# Redesigning a minibinder for GstB, substitution by substitution

The target is the N-terminal domain of glutathione S-transferase GstB from Escherichia coli.

Target sequence: MITLWGRNNSTNVKKVLLTLEELELPYEQILAGREFGINHDADFLAMNPNGLVPLLRDDESDLILWESNAIVRYLAAQYGQKR

Starting binder: SREKRRRALLFLAEYAREEGDPNVLFVVAHMVSQLHPGFSYEEFKAKIEADESSANAQANELIALLQ

Folding the sequences together gives this model.
């Protein structure tokens, strides 16, 4: 299960959303940041100490990642190559 | 699984070293600090912020821990 925290109007979140859609990956999105809040809660800061979106959790790999470039590169490497 | 996680973190650390992108290294270091109590994310981050030319050496340390 992939979970993405972020608001739709963030450029960095849009990069991750586009990647998830291009890879046809199922995911759940939790709205976070700005008016949606959450990103300064203790639970969020434990996952990303910077309190920024996007934040992604992938249960298949037991990973929690921030930084849109890290997330996009991870998704492409993990799900974009077939053997 | 632990193996799938380790390989993904290793991939990201190697990618970050190749691209010279310390922001990706910080993501890997944070995960490693949660898995290895003796590794400090804050100290790793502070070393690179104080001297960005140290990023490759710091990346090599992360890679060694993940192997």
């Amino acid at each position: 299960m992939i979970t993405l925290w972020g608001r739709n109007n963030s450029t960095n979140v849009k990069k991750v959303l586009l990647t998830l859609e291009e890879l046809e990956l199922p995911y759940e999105q939790i709205l976070a940041g700005r008016e949606f809040g959450i990103n300064h809660d203790a639970d969020f800061l434990a996952m990303n100490p910077n309190g920024l979106v996007p934040l992604l959790r992938d249960d298949e790999s037991d990973l929690i990642l921030w930084e849109s470039n890290a997330i996009v590169r991870y998704l492409a490497a993990q799900y974009g190559q077939k053997r | 699984s632990r193996e799938k996680r380790r390989r993904a973190l290793l991939f990201l650390a190697e990618y970050a070293r190749e691209e010279g992108d310390p922001n990706v290294l910080f993501v890997v270091a944070h995960m490693v600090s949660q898995l290895h109590p003796g590794f400090s994310y804050e100290e790793f981050k502070a070393k690179i912020e104080a001297d960005e030319s140290s990023a490759n050496a710091q990346a090599n340390e992360l890679i060694a821990l993940l192997q």

All structures here are computed models, and the binding outcomes drawn from them are predictions, not measurements.

## Step 1: Lys4→Met, Phe11→Asp, Tyr15→Phe, Ala55→Phe

Problem: What do three substitutions in the binder's helix 1 and one in helix 4 do together?

Solution: They are predicted to be beneficial, and the variant becomes the working design. Met4 gives up lysine's salt bridge to target Glu60 but lies against target Glu60, Ser61 and Gln78. Asp11 trades phenylalanine's contacts with target Arg73 and Ala77 for a salt bridge to that arginine, which Phe15 touches as tyrosine did. Phe55 makes no lasting contact. No single substitution can take the credit.

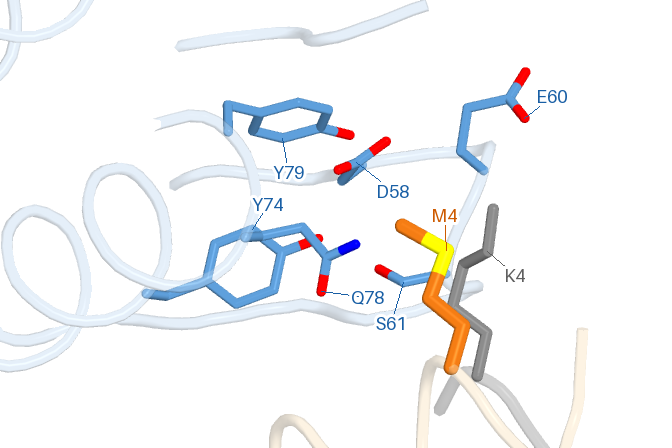
Lys4→Met near target Glu60, Ser61 and Gln78, with the old side chain gray, the new one orange and target residues blue. Throughout, dashed lines are the polar contacts of just the one model drawn; the description keeps to bonds found in a majority of the models.

## Step 2: Val27→Ser

Problem: How does a small polar residue fare in helix 2?

Solution: Serine is predicted to stabilize the complex and is kept. Valine rested against target Leu65 and Trp66. Ser27 retains the Trp66 contact and hydrogen-bonds to that residue's backbone, which probably repays the lost nonpolar contact. Binder Arg5 also gains a bond to the backbone of target Asp62.

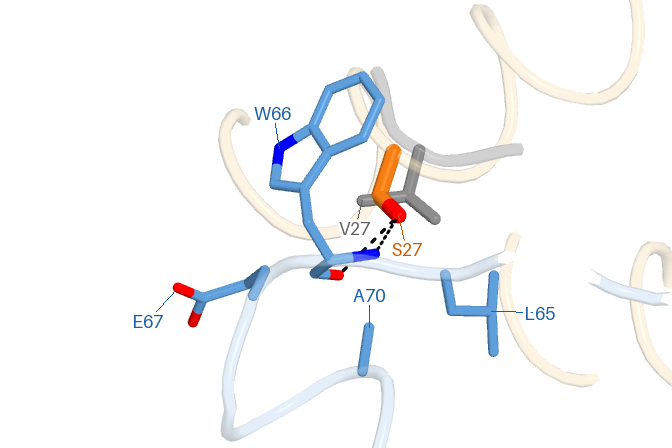
Val27→Ser beside target Leu65 and Trp66.

## Step 3: Ser27→Tyr

Problem: What if the hydroxyl here sits on a large ring?

Solution: The prediction is strongly deleterious, so serine stays. Tyr27 bonds to the target backbone at Ile64 instead of Trp66 and spreads over Ile64, Leu65 and Trp66. Meanwhile, binder Arg5 loses its bonds to target Asp62, and binder Leu12 loses target Leu65. The ring may push helix 1 out of place.

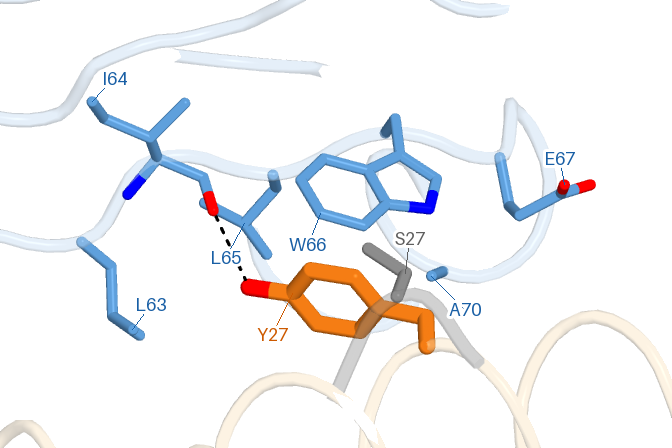
Ser27→Tyr with target Ile64, Leu65 and Trp66.

## Step 4: Asp11→Phe, Phe15→Tyr, His30→Phe, Gln34→Lys

Problem: What comes of pairing two reversions in helix 1 with two changes in helix 2?

Solution: The set is predicted to be neutral and is not adopted. Phe11 replaces the salt bridge to target Arg73 with nonpolar contact, while Tyr15 hydrogen-bonds to that arginine. Phe30 adds target Ala46 to histidine's contacts, and Lys34 bonds to the backbone of this alanine, which glutamine only grazed. Gains and losses may cancel.

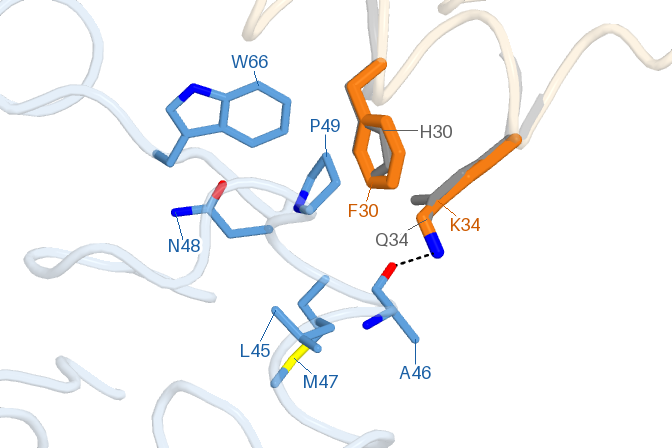
His30→Phe and Gln34→Lys near target Ala46, Met47, Pro49 and Trp66.

## Step 5: Leu12→Phe, Phe15→Asp, Asn23→Trp, Val24→Arg

Problem: How do new rings and charges across helices 1 and 2 affect binding?

Solution: They are predicted to be very harmful and are discarded. The old residues touched the target from Leu65 to Tyr74, with binder Leu12 and Val24 both meeting target Ala70. The variant cannot be placed reliably, so crowding there is only a guess.

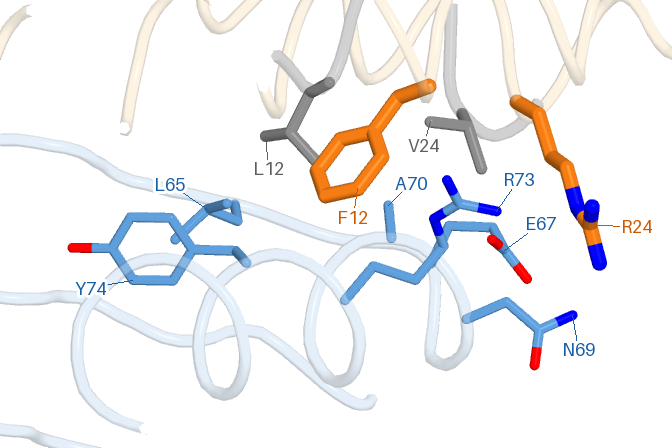
Leu12→Phe and Val24→Arg with target Leu65, Asn69, Ala70 and Tyr74.

## Step 6: Ser1→Ala, Phe15→Tyr, Met31→Ala, Gln34→Lys

Problem: What happens when two alanines arrive with a tyrosine and a lysine?

Solution: The combination is predicted to destabilize the complex, and the working design stands. Ala1 touches target Ser61 but loses the backbone hydrogen bond to target Glu60. Ala31 hardly reaches target Leu63 and Ile64, which methionine covered. Tyr15 stays on target Arg73, and Lys34 again bonds to the backbone of target Ala46, apparently without offsetting the losses.

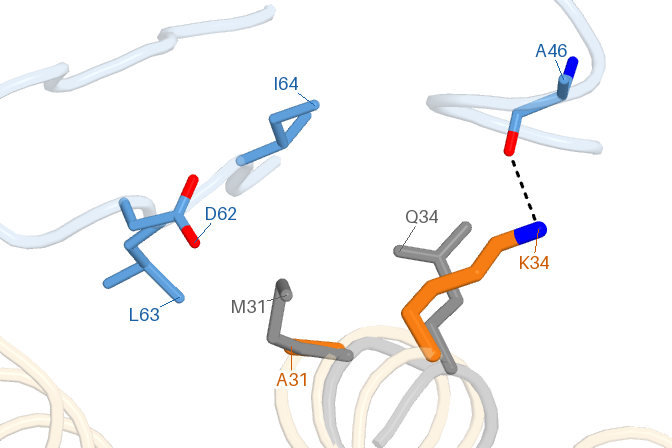
Met31→Ala and Gln34→Lys near target Ala46, Leu63 and Ile64.

## Step 7: Met4→Glu, Asp11→Phe, Val24→Ile, Met31→Leu

Problem: How does an acid at position 4 fare alongside three nonpolar replacements?

Solution: This set is predicted to be highly deleterious and is dropped. Glu4 puts a negative charge beside target Glu60, where methionine was uncharged, so repulsion is a likely contributor. Phe11 also forfeits the salt bridge to target Arg73, and Leu31 only brushes target Leu63 and Ile64. Ile24 keeps valine's contacts.

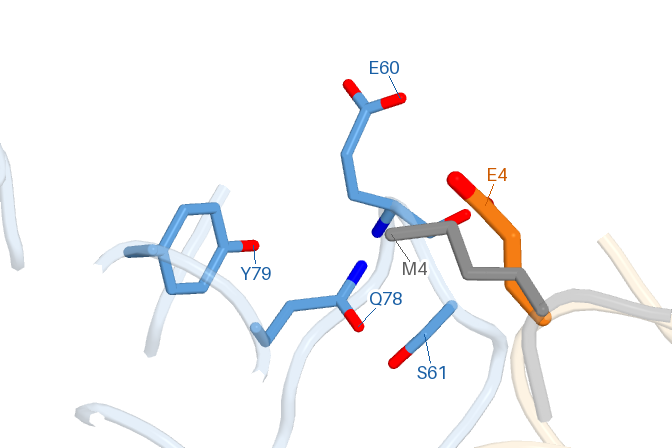
Met4→Glu beside target Glu60 and Ser61.

## Step 8: Phe15→Tyr

Problem: Does a hydroxyl on this helix 1 ring matter by itself?

Solution: It is predicted to be harmless, with no clear gain, so Phe15 remains. Both rings lean on target Arg73, suggesting that the aromatic face does the work.

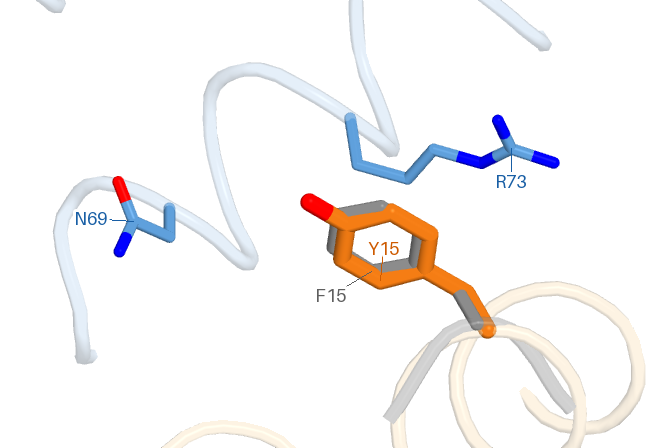
Phe15→Tyr with target Asn69 and Arg73.

## Step 9: Leu12→Ile, Tyr41→Asp

Problem: What follows from a leucine isomer in helix 1 and an acid in helix 3?

Solution: The pair is predicted to destabilize the complex greatly, and neither is kept. Ile12 holds on to target Leu65, Ala70 and Tyr74 but misses Arg73. Asp41 loses tyrosine's contact with target Trp66, a large ring poorly matched by a short, charged side chain. Either loss could matter.

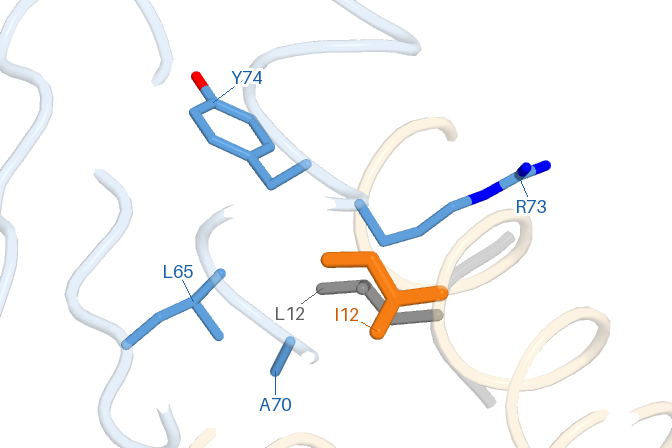
Leu12→Ile among target Leu65, Ala70, Arg73 and Tyr74.

## Step 10: Asp11→Pro, Phe15→Ile

Problem: How does helix 1 respond to proline and isoleucine?

Solution: Together they are predicted to be very harmful and are set aside. Pro11 loses the salt bridge to target Arg73, although Ile15 still touches that arginine and binder Glu19 now pairs with it. Proline cannot donate a helical hydrogen bond, and a distorted helix might explain why binder Ser1, Arg5 and Leu12 all lose contacts.

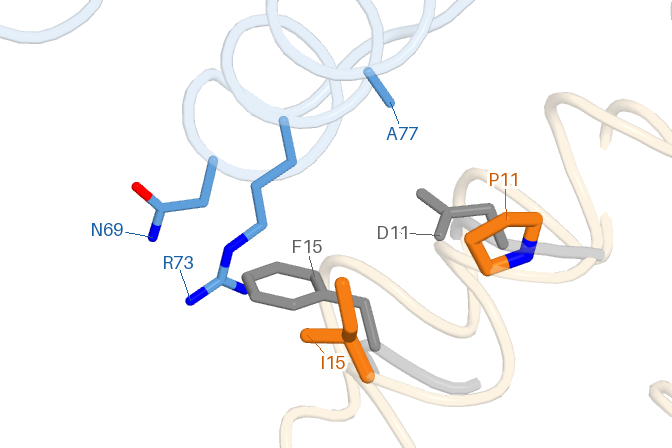
Asp11→Pro and Phe15→Ile near target Asn69, Arg73 and Ala77.

## Step 11: Leu12→Phe, Phe15→Glu, Asn23→Val, His30→Leu

Problem: What is the effect of changing two residues in each of helices 1 and 2?

Solution: A strongly deleterious effect is predicted, and the working design is unchanged. Binder Leu12 and Phe15 had met target Arg73, while binder Asn23 and His30 reached target Glu67 and Trp66, respectively. With no dependable model of the new complex, contacts cannot explain the result.

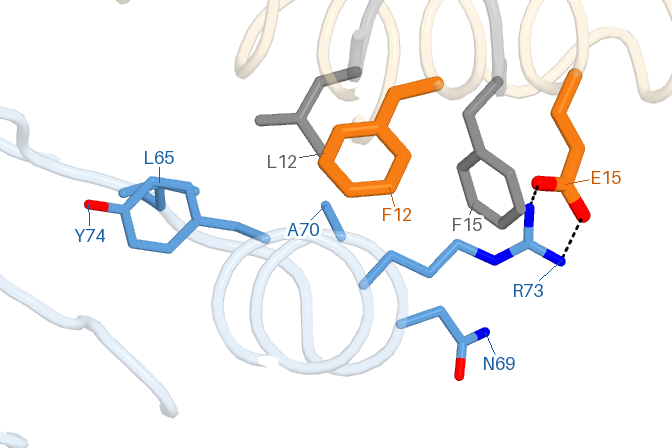
Leu12→Phe and Phe15→Glu with target Leu65, Ala70, Arg73 and Tyr74.

## Step 12: His36→Tyr

Problem: What does tyrosine do in the loop after helix 2?

Solution: The swap is predicted to be neutral and is not carried forward. Neither ring engages the target consistently, which probably explains the indifference.

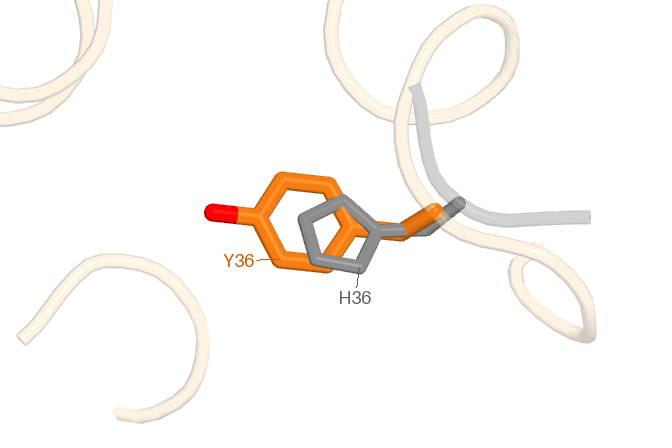
His36→Tyr, with no target residue near enough to draw.

## Step 13: Leu12→Tyr

Problem: How does an aromatic residue at position 12 fare on its own?

Solution: Tyrosine is predicted to destabilize the complex severely, so leucine stays. Leu12 nestles among target Leu65, Ala70, Arg73 and Tyr74, whereas the variant finds no convincing placement. The site probably lacks room for a ring, which also fits both variants containing Phe12.

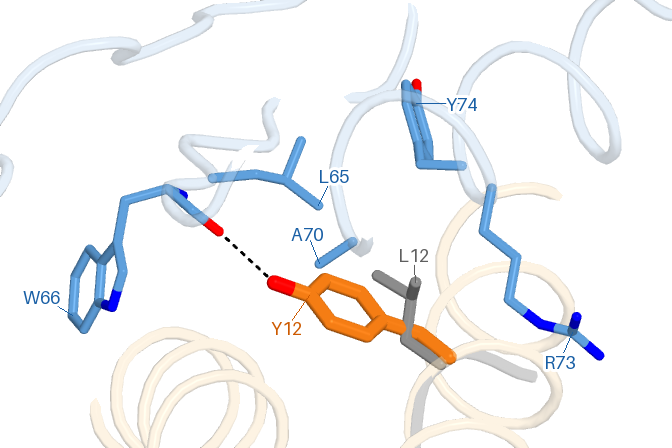
Leu12→Tyr amid target Leu65, Ala70, Arg73 and Tyr74.

## Step 14: Met31→Ala, Leu35→His

Problem: What happens when helix 2 exchanges two large nonpolar residues for alanine and histidine?

Solution: The pair is predicted to be helpful, and both join the working design. Ala31 largely gives up methionine's contacts with target Leu63 and Ile64. However, where Leu35 had no regular partner, His35 rests against target Asp62 and hydrogen-bonds to its backbone. Binder Met4 also reaches target Tyr79, and binder Arg5 moves its hydrogen bond along the target backbone from Asp62 to Ser61. Histidine's new bond plausibly contributes, but neither substitution is tested alone.

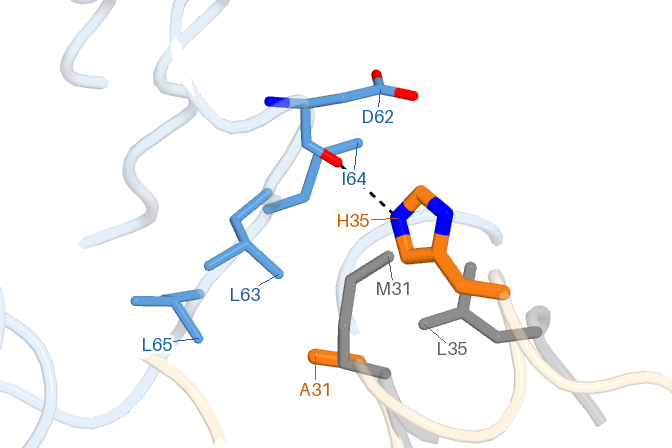
Met31→Ala and Leu35→His along target Asp62, Leu63, Ile64 and Leu65.

## Step 15: Phe15→Tyr, Ala31→Leu, His35→Glu, His36→Tyr

Problem: How do three changes around the end of helix 2 combine with Tyr15?

Solution: They are predicted to be highly deleterious, and none is retained. Leu31 meets target Ile64 and Leu65 more fully than alanine, but Glu35 loses histidine's hold on target Asp62, perhaps because both are acidic. Binder Met4 and Arg5 shed their recent gains. Both tyrosines leave their positions' contacts as they were.

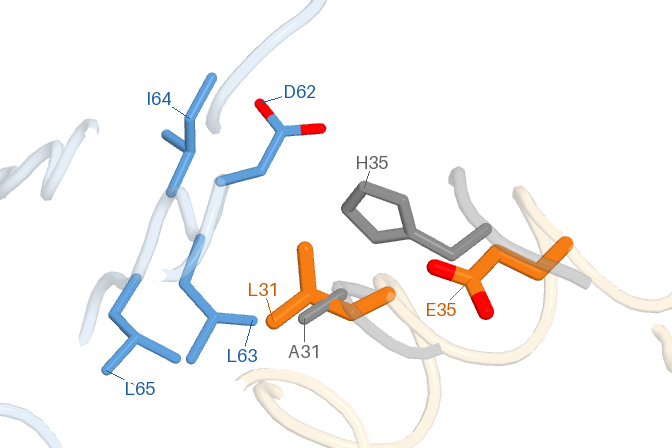
Ala31→Leu and His35→Glu beside target Asp62, Ile64 and Leu65.

## Step 16: Phe15→Tyr, His35→Glu

Problem: What do these two substitutions do without the other two?

Solution: The pair is predicted to be harmful, though less so, and is also dropped. Tyr15 still touches target Arg73, while Glu35 again lets go of target Asp62. Since Tyr15 alone was neutral earlier, glutamate is the likelier cause.

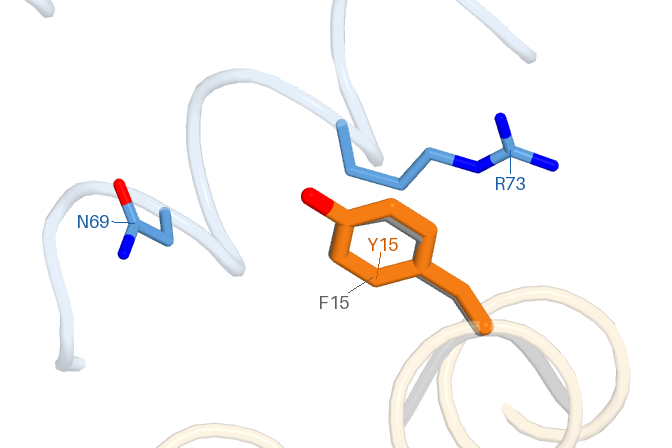
Phe15→Tyr near target Asn69 and Arg73.

## Step 17: Leu12→Lys, Ser27→Met

Problem: How do long, flexible side chains fare at these positions?

Solution: They are predicted to destabilize the complex sharply and are rejected. Of leucine's partners, Lys12 keeps only target Tyr74, and binder Asp11 loses its salt bridge to target Arg73. A positive charge probably suits this largely nonpolar site beside an arginine poorly. Met27 touches target Leu65 and Trp66 but lacks serine's hydrogen bond.

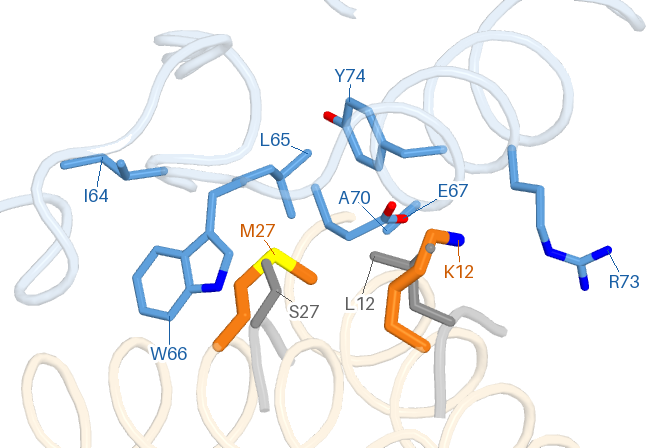
Leu12→Lys and Ser27→Met with target Leu65, Trp66, Arg73 and Tyr74.

## Step 18: Arg5→Leu, Ala31→Leu

Problem: What does an extra leucine in each of helices 1 and 2 do?

Solution: The result is predicted to be very harmful, so Arg5 and Ala31 remain. Both leucines touch target Leu63, but Leu5 cannot reproduce arginine's salt bridge to target Asp62 or its bond to the backbone of target Ser61. Binder Ser1 and Met4 also leave target Glu60, suggesting that the binder's N-terminal end loosens.

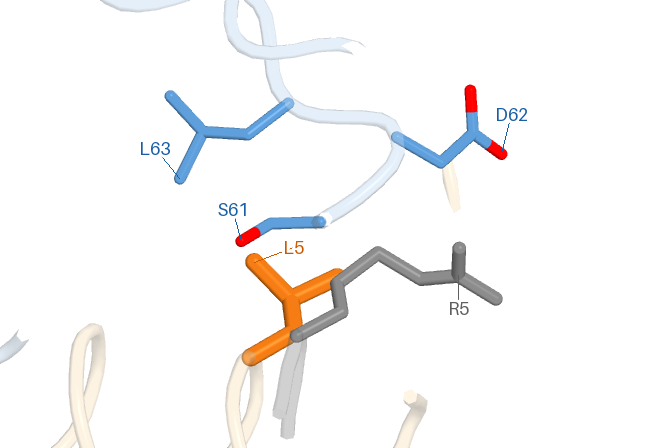
Arg5→Leu beside target Ser61, Asp62 and Leu63.

## Step 19: Ser1→Leu

Problem: Does the identity of the binder's first residue matter?

Solution: Leucine is predicted to be strongly deleterious, and serine is retained. The backbone-to-backbone hydrogen bond with target Glu60 gives way to a glancing contact. Binder Met4 loses target Tyr79, and binder Arg5 loses target Ser61. Even a backbone bond can apparently depend on the side chain, as alanine's loss of it in step 6 also suggests.

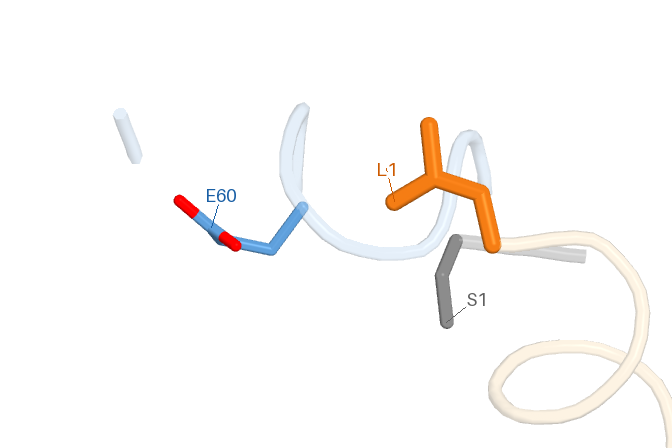
Ser1→Leu next to target Glu60.

## The resulting design

The best design comes from step 14 and carries Lys4→Met, Phe11→Asp, Tyr15→Phe, Val27→Ser, Met31→Ala, Leu35→His and Ala55→Phe. It is predicted to bind far better than the starting binder, and its interface is modeled with confidence.

Final binder: SREMRRRALLDLAEFAREEGDPNVLFSVAHAVSQHHPGFSYEEFKAKIEADESSFNAQANELIALLQ

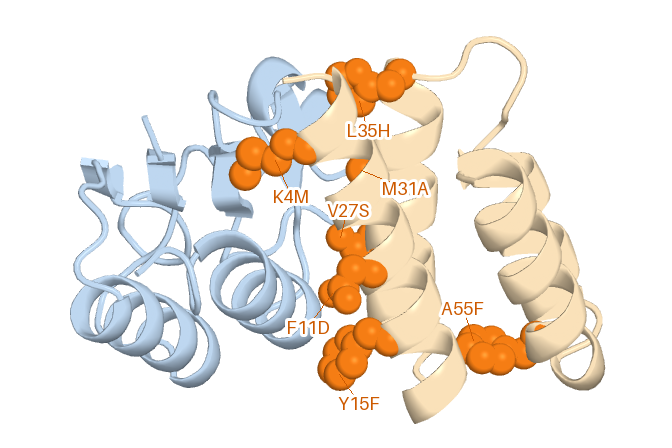
The final complex, with the target pale blue, the binder pale orange and side chains that differ from the start as orange spheres.

## What this target wants from a binder

In helix 1, the predictions favor leucine at position 12, seated among target Leu65, Ala70, Arg73 and Tyr74. Target Arg73 accepts either Phe or Tyr at binder position 15 and pairs with binder Asp11, although that bridge's value is never isolated. The acidic stretch from target Glu60 to Asp62 appears best served by binder Ser1, an uncharged Met4, a positive Arg5 and a hydrogen-bonding His35.

Around target Trp66, the predictions favor a small, polar Ser27 on the binder to reach the backbone, with binder Phe26, His30 and Tyr41 supplying ring contacts.

They disfavor replacing binder Leu12, or adding bulk at position 1 or 27. On evidence from combined substitutions, they also argue against acids at binder positions 4, 15, 35 and 41, proline in helix 1, and leucine at 5 or 31.